Scientist: The binder covers a mostly exposed edge of methanesulfonate monooxygenase, a bacterial enzyme: strand residues, many of them polar or charged, flanked by loops, with a few greasy and aromatic side chains among them. Here are the two chains.
Target sequence: MSVSDDDIRNMLHETFLCLDAEDYDAYLELCGPEFRYRITAYSPELRKDQVWLDHDREGMTELFGNIQFHVRLPGKFFRHGHVYRIERDGNGSAKALTSMVVHYTEPEGDSRVFALCRYHDDIDLSTGTPLLASREVRLETRQLGTGSHIPM
Starting binder: GLEAAFKEFVAKLKAIVDEIKNPDIKAELQRLVDELEKQSTPEGMHNVSEQIFNFGNAAARVLHKIGTEDSKADLDLIDELQTSIKSFQFNNGV

Colleague: On the target, the strand stretch from Arg47 to Leu53 and the loop from Arg142 to Met152 form much of the site. The binder, a 94-residue minibinder, meets them mainly with its helices 3 and 4. Everything here, structures and outcomes alike, is a model's prediction that no experiment has tested.

Scientist: Would you expect D79Q, on helix 4, to loosen this binder's hold on the target?

Colleague: Yes, the predicted hold loosens, so the parent stays. Asp79 forms a salt bridge with the target's Lys48, hydrogen-bonds to its Gln50 and lies against Leu46. The model finds no settled position for Gln79. Glutamine carries no charge, so losing the pairing with Lys48 may contribute.

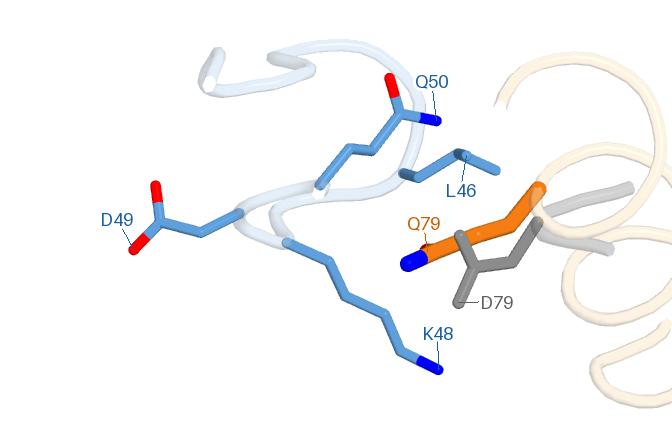
D79Q on the binder, with the old side chain gray, the new one orange and the target's residues, including Leu46, Lys48 and Gln50, blue. Throughout, dashed lines are the polar contacts of just the one model drawn; a bond that most other predictions lack is treated as absent in the text.

Scientist: Compared with the parent, does the F53E design, changed on helix 3, have improved binding to the target?

Colleague: No, predicted binding is on a par, and the parent stays. Phe53 lies across the target's Leu144, Gly145, Thr146 and Ser148, while Glu53 keeps only Gly145. Elsewhere, binder Asn91 gains a hydrogen bond to target His55, and Phe90 reaches Leu144. Such gains may offset the lost aromatic contact.

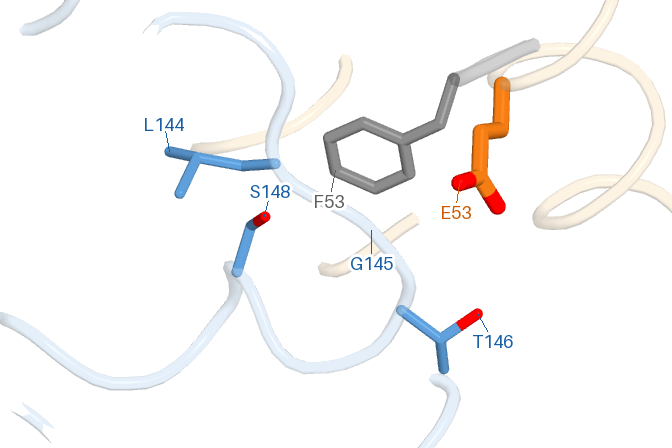
F53E on the binder, beside the target's Leu144, Gly145, Thr146 and Ser148.

Scientist: What happens to affinity for the target when K86D is introduced into helix 4?

Colleague: Predicted affinity falls sharply, and the parent stays. Lys86 rests its long side chain against the target's Trp52. Asp86 has no clear placement. Aspartate is shorter and oppositely charged, so it probably cannot replace that cover.

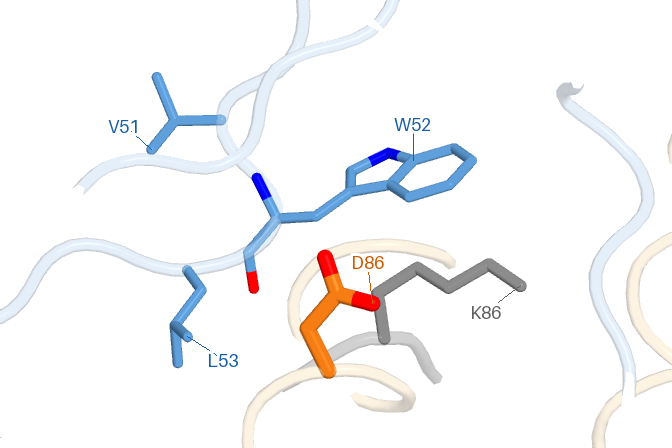
K86D on the binder, laid onto the earlier design's pose, near the target's Val51, Trp52 and Leu53.

Scientist: Does D79Q + G93R, the second swap being in the loop at the binder's end, leave binding intact?

Colleague: No, it is predicted to impair binding badly, and neither swap is kept. The contacts of Asp79 go as before, and Gly93 gives up a backbone-to-backbone hydrogen bond with the target's Val71. Neither new side chain settles. D79Q alone costs less, which suggests that G93R adds harm, perhaps because arginine is so much bulkier than glycine.

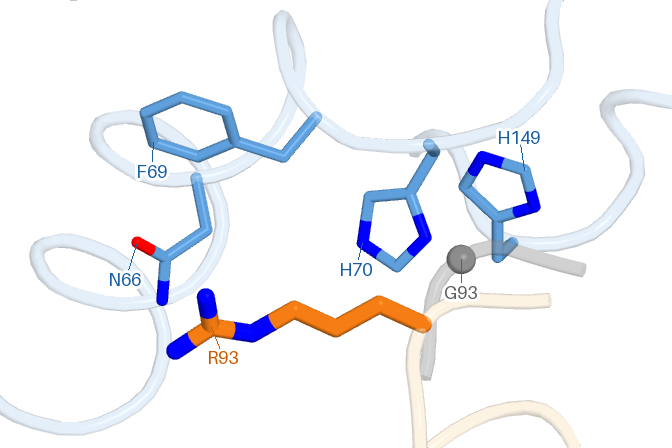
G93R on the binder, near the target's Asn66, Phe69, His70 and His149.

Scientist: Assess whether the T68I design, changed in a loop, is likely to gain or lose affinity for the target.

Colleague: Likely neither; predicted affinity holds, and the parent stays. Thr68's side chain hydrogen-bonds to the backbone of the target's Glu45. Ile68 cannot do that, but it lies against Glu45 and Leu46. Greasy contact may stand in for the polar one.

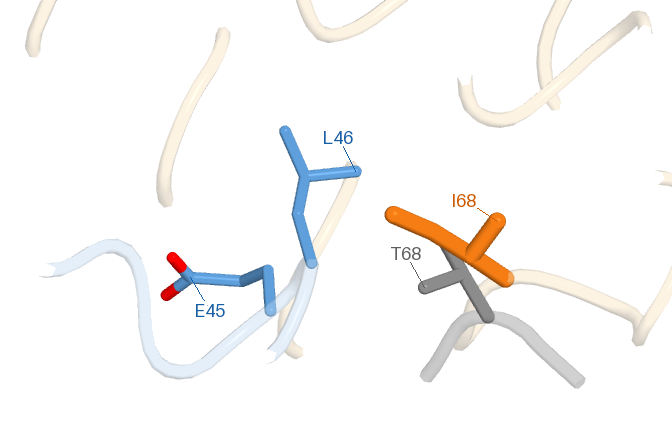
T68I on the binder, beside the target's Glu45 and Leu46.

Scientist: Would you expect F90W, on helix 4, to loosen the binder's hold?

Colleague: No, the predicted hold tightens, and Trp90 joins the parent. Phe90 touches the target's Ile39, Trp52, Leu53, Ser148 and His149. Trp90 keeps Leu53 and His149, adds Leu63, and hydrogen-bonds to the backbone of Trp52. Phenylalanine's side chain cannot make that bond, which may explain the gain.

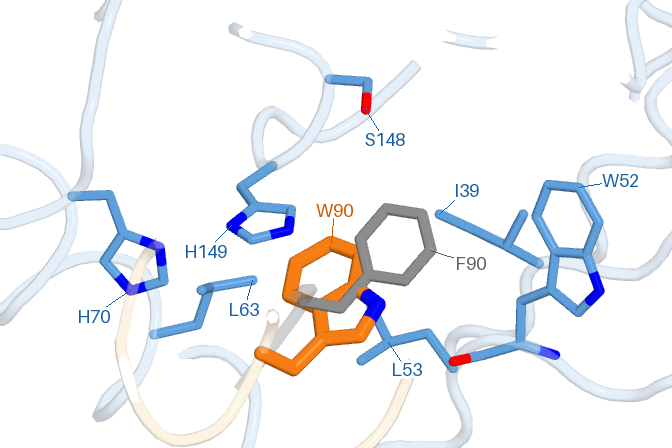
F90W on the binder, among target residues including Ile39, Trp52, Leu53, Leu63 and His149.

Scientist: Compared with this new parent, does the K72E design, also changed on helix 4, bind better?

Colleague: Yes, binding is predicted to improve, and Glu72 is carried forward. Lys72 has no steady contact with the target, whereas Glu72 forms a salt bridge with its Arg47. Opposite charges plausibly help here, even though binder Ser49 loses a hydrogen bond to target Thr146.

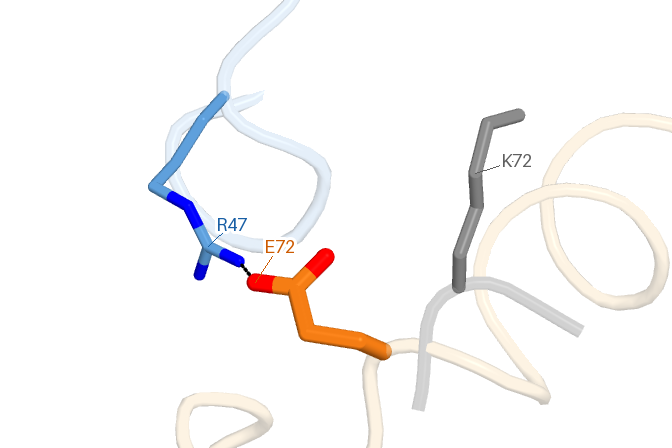
K72E on the binder, facing the target's Arg47.

Scientist: What happens to affinity when F6H + E43V is introduced, one swap on helix 1 and one on helix 3?

Colleague: Predicted affinity rises, and both swaps are carried forward. Position 6 has no steady target contact before or after, and Val43 merely grazes the target's Thr146. Yet the whole pose shifts: binder Pro42 now meets Val71, His46 meets Gly145, and Phe53 trades Leu144 and Gly145 for Trp52. The gain may come through that shift, but nothing separates the two swaps.

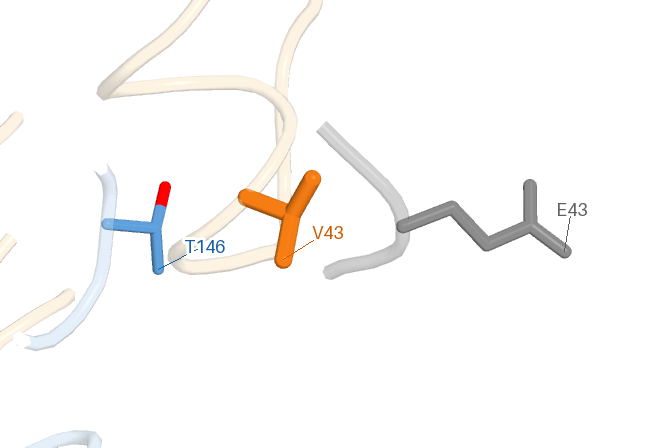
E43V near the target's Thr146, with the old binder laid onto the new pose.

Scientist: Does V94I, at the binder's last residue, leave binding intact?

Colleague: Yes, it is essentially untouched in the prediction, and the parent stays. Val94 lightly touches the target's Thr146 and His149. Ile94 touches the same two, plus Gly145 and Gly147, just as lightly. The two side chains are similarly greasy, so little changes.

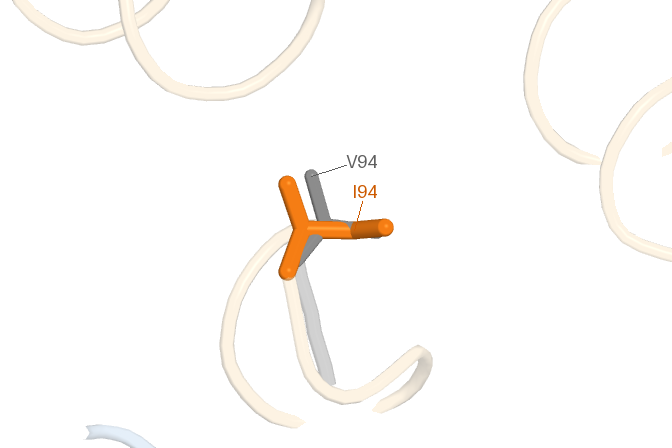
V94I at the end of the binder, with no target residue close enough to be drawn.

Scientist: Is the Q82N design, changed on helix 4, likely to gain or lose affinity?

Colleague: Likely neither; predicted affinity holds, and the parent stays. Gln82 hydrogen-bonds to the target's Gln50, while the shorter Asn82 only brushes Gln50 and Leu46. Asp79 also loses its salt bridge with Lys48, so that bridge alone may not decide the outcome at position 79. A new contact between binder Trp90 and target Leu139 may compensate.

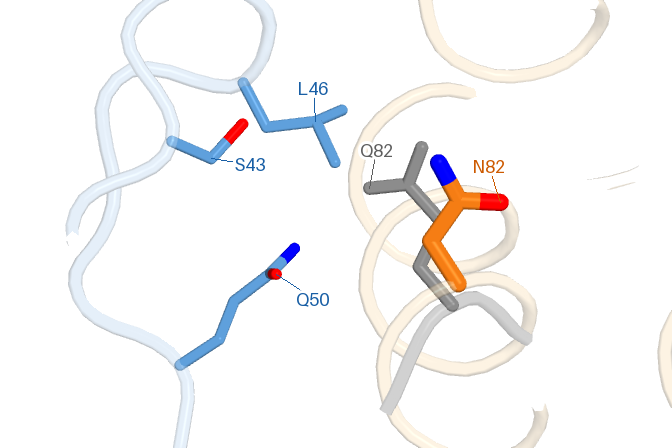
Q82N on the binder, near the target's Ser43, Leu46 and Gln50.

Scientist: Would you expect N57Q, on helix 3, to loosen the hold?

Colleague: No, the predicted hold is unchanged, and the parent stays. In the current pose Asn57 lies against the target's Glu45, and so does Gln57. Both are neutral and polar, which fits the flat result.

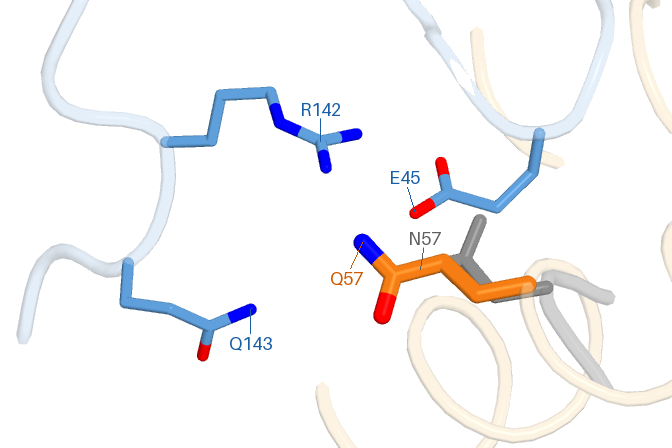
N57Q on the binder, near the target's Glu45, Arg142 and Gln143.

Scientist: Compared with the parent, does the A60S design, changed on helix 3, bind better?

Colleague: No, binding is predicted to decline greatly, and the parent stays. Ala60 sits against the target's Glu45 and Leu46, but Ser60 only skims Glu45, Arg142 and Gln143. The pose shifts too, losing Pro42 on Val71, His46 on Gly145 and Phe53 on Trp52. A polar group may suit the spot by Leu46 poorly.

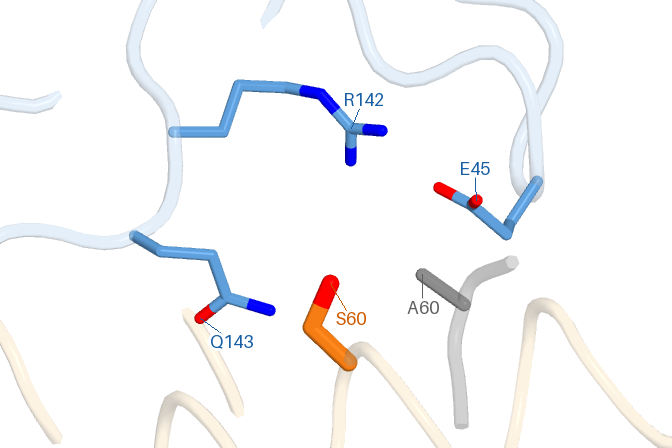
A60S near the target's Glu45, Arg142 and Gln143, with the old binder laid onto the new pose.

Scientist: What happens to affinity when I78L + W90E is introduced into helix 4?

Colleague: Predicted affinity falls sharply, and neither swap is kept. Trp90 now spans seven target residues, from Ile39 and Trp52 to Ile150 and Met152. Glu90 keeps Leu53 and gains His55, including a hydrogen bond. Leu78 loses Ile78's contact with Leu46, and the pose moves. A small charged group probably cannot replace the broad aromatic one, though the swaps are not tested apart.

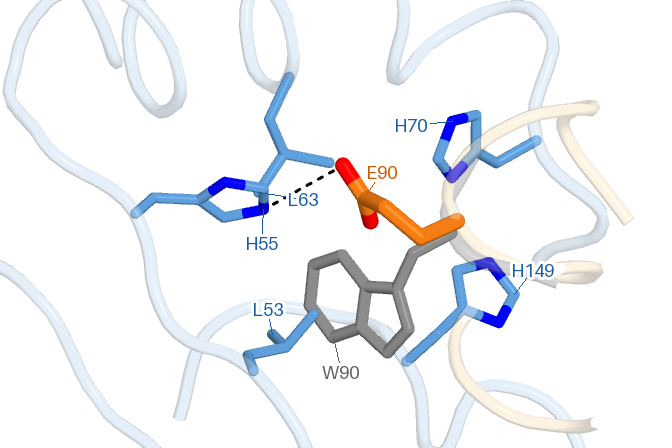
W90E near target residues including Leu53, His55 and His149, with the old binder laid onto the new pose.

Scientist: Does L75R, on the same helix, leave binding intact?

Colleague: No, it is predicted to impair binding severely, and the parent stays. Leu75 only grazes the target's Leu46. Arg75 lies more firmly on Leu46 but comes close to Arg47, and the pose loses the same three contacts as with A60S. Repulsion between like charges may be to blame.

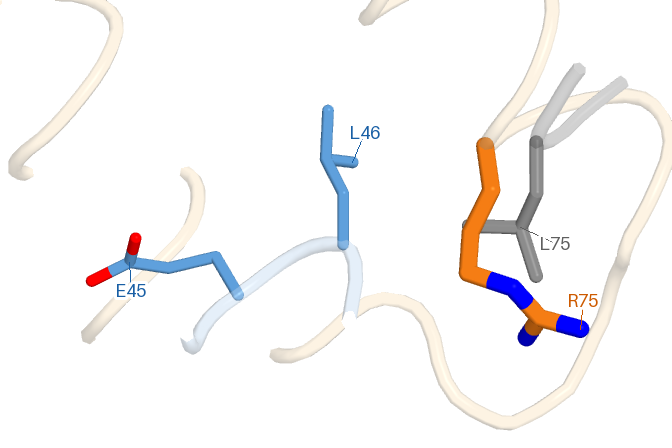
L75R on the binder, near the target's Glu45 and Leu46.

Scientist: Is the H46T design, changed on helix 3, likely to gain or lose affinity?

Colleague: Likely neither; predicted affinity holds, and the parent stays. His46 rests on the target's Gly145 and Thr146. Thr46 gives up Gly145 but hydrogen-bonds to Thr146, perhaps an even trade.

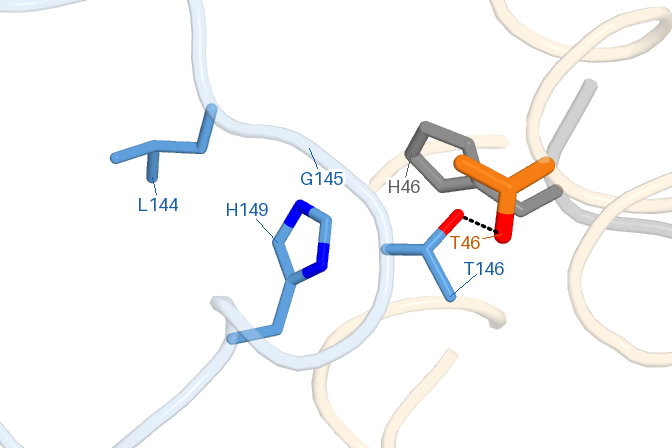
H46T on the binder, near the target's Leu144, Gly145, Thr146 and His149.

Scientist: Would you expect N91F + G93Y, near the binder's end, to loosen the hold?

Colleague: Yes, the predicted hold loosens, and the parent stays. Asn91 hydrogen-bonds to the target's His55; Phe91 instead lies against His55, Glu62 and Leu63. Tyr93 covers His70 and His149, where Gly93 barely reaches His70 and Val71. More contact does not help here. The lost hydrogen bond may matter, but the contacts do not settle it.

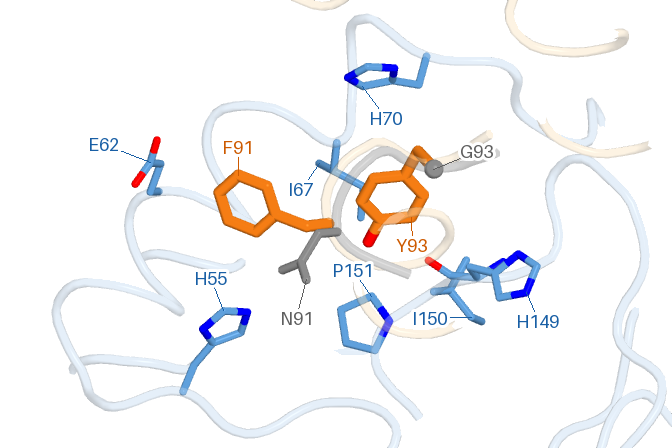
N91F and G93Y on the binder, near target residues including His55, Glu62, His70 and His149.

Scientist: Compared with the parent, does the H64L + N91S design bind better?

Colleague: No, binding is predicted to decline, and the parent stays. His64's side chain hydrogen-bonds to the backbone of the target's Glu45 and rests on Arg47; Leu64 only skims both. Ser91 loses the bond to His55. Fewer polar contacts may explain the drop, but the two swaps cannot be told apart.

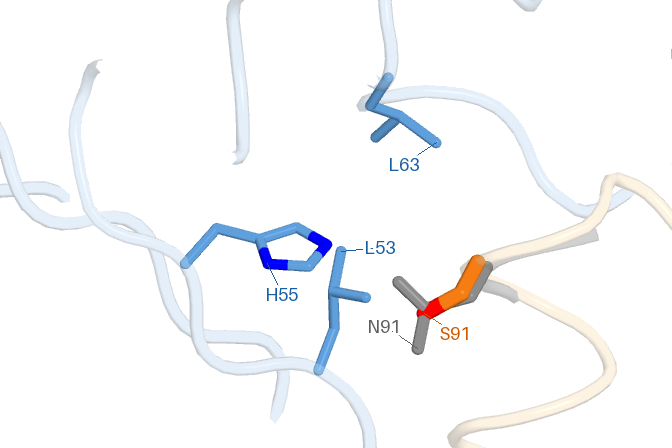
N91S on the binder, near the target's Leu53, His55 and Leu63.

Scientist: What happens to affinity when W90F is introduced into the current parent?

Colleague: Predicted affinity holds steady, and the parent keeps Trp90. Phe90 still covers Ile39, Trp52, Leu53 and Leu144 and adds Ser148, but gives up His149, Ile150 and Met152. Either aromatic ring seems to serve here, so tryptophan's earlier advantage may depend on the rest of the design.

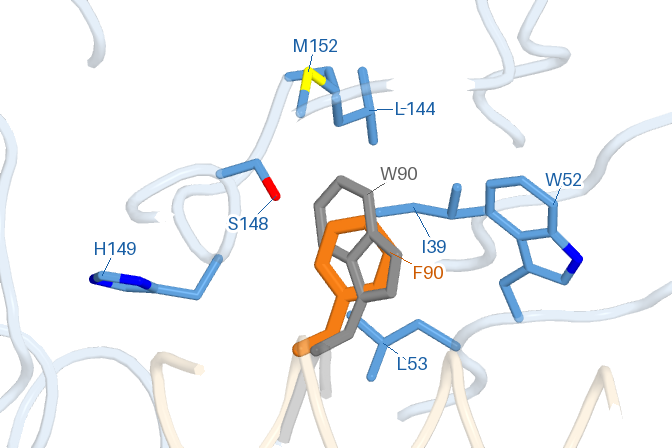
W90F on the binder, among target residues including Ile39, Trp52, Leu53, Leu144 and His149.

Scientist: Which design ends up best?

Colleague: The parent carrying F90W, K72E, F6H and E43V, predicted to bind far better than the start.
Final binder: GLEAAHKEFVAKLKAIVDEIKNPDIKAELQRLVDELEKQSTPVGMHNVSEQIFNFGNAAARVLHKIGTEDSEADLDLIDELQTSIKSFQWNNGV

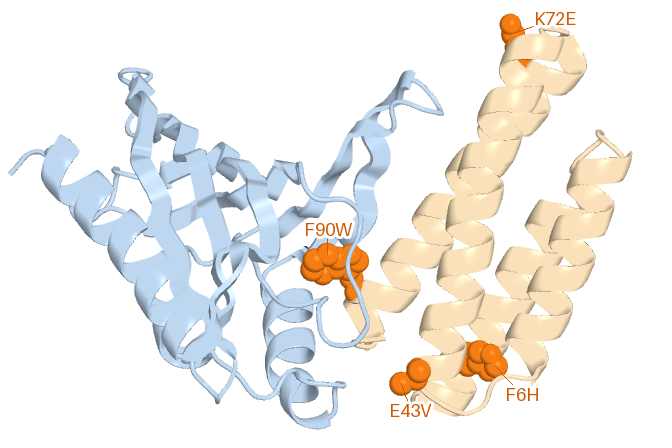
The whole final complex, with the target pale blue, the binder pale orange and the side chains that differ from the start as orange spheres.

Scientist: So what does this target want from a binder?

Colleague: The predictions favor a large aromatic at position 90, over Trp52, Leu53 and the loop around His149. Tryptophan or phenylalanine serves in the final setting; glutamate there, tested only alongside I78L, goes with a large loss. They favor a long lysine at 86 against Trp52, not a short acid, and small, nonpolar alanine at 60 beside Leu46.

Charge should complement the target: glutamate at 72 faces Arg47, while arginine at 75 comes too near it. Aspartate at 79 suits Lys48 better than glutamine does, although the Q82N result leaves the salt bridge's own weight uncertain.

Keeping His64, Asn91 and Gly93 looks prudent, with less certainty, because their swaps are tested only in combinations. Positions 46, 53, 57, 68, 82 and 94 tolerate the single swaps tried, so they offer room to vary. Avoid judging a swap by contact alone: N91F + G93Y adds contact and is still predicted to bind less well, while F6H + E43V touches almost nothing directly and is predicted to help.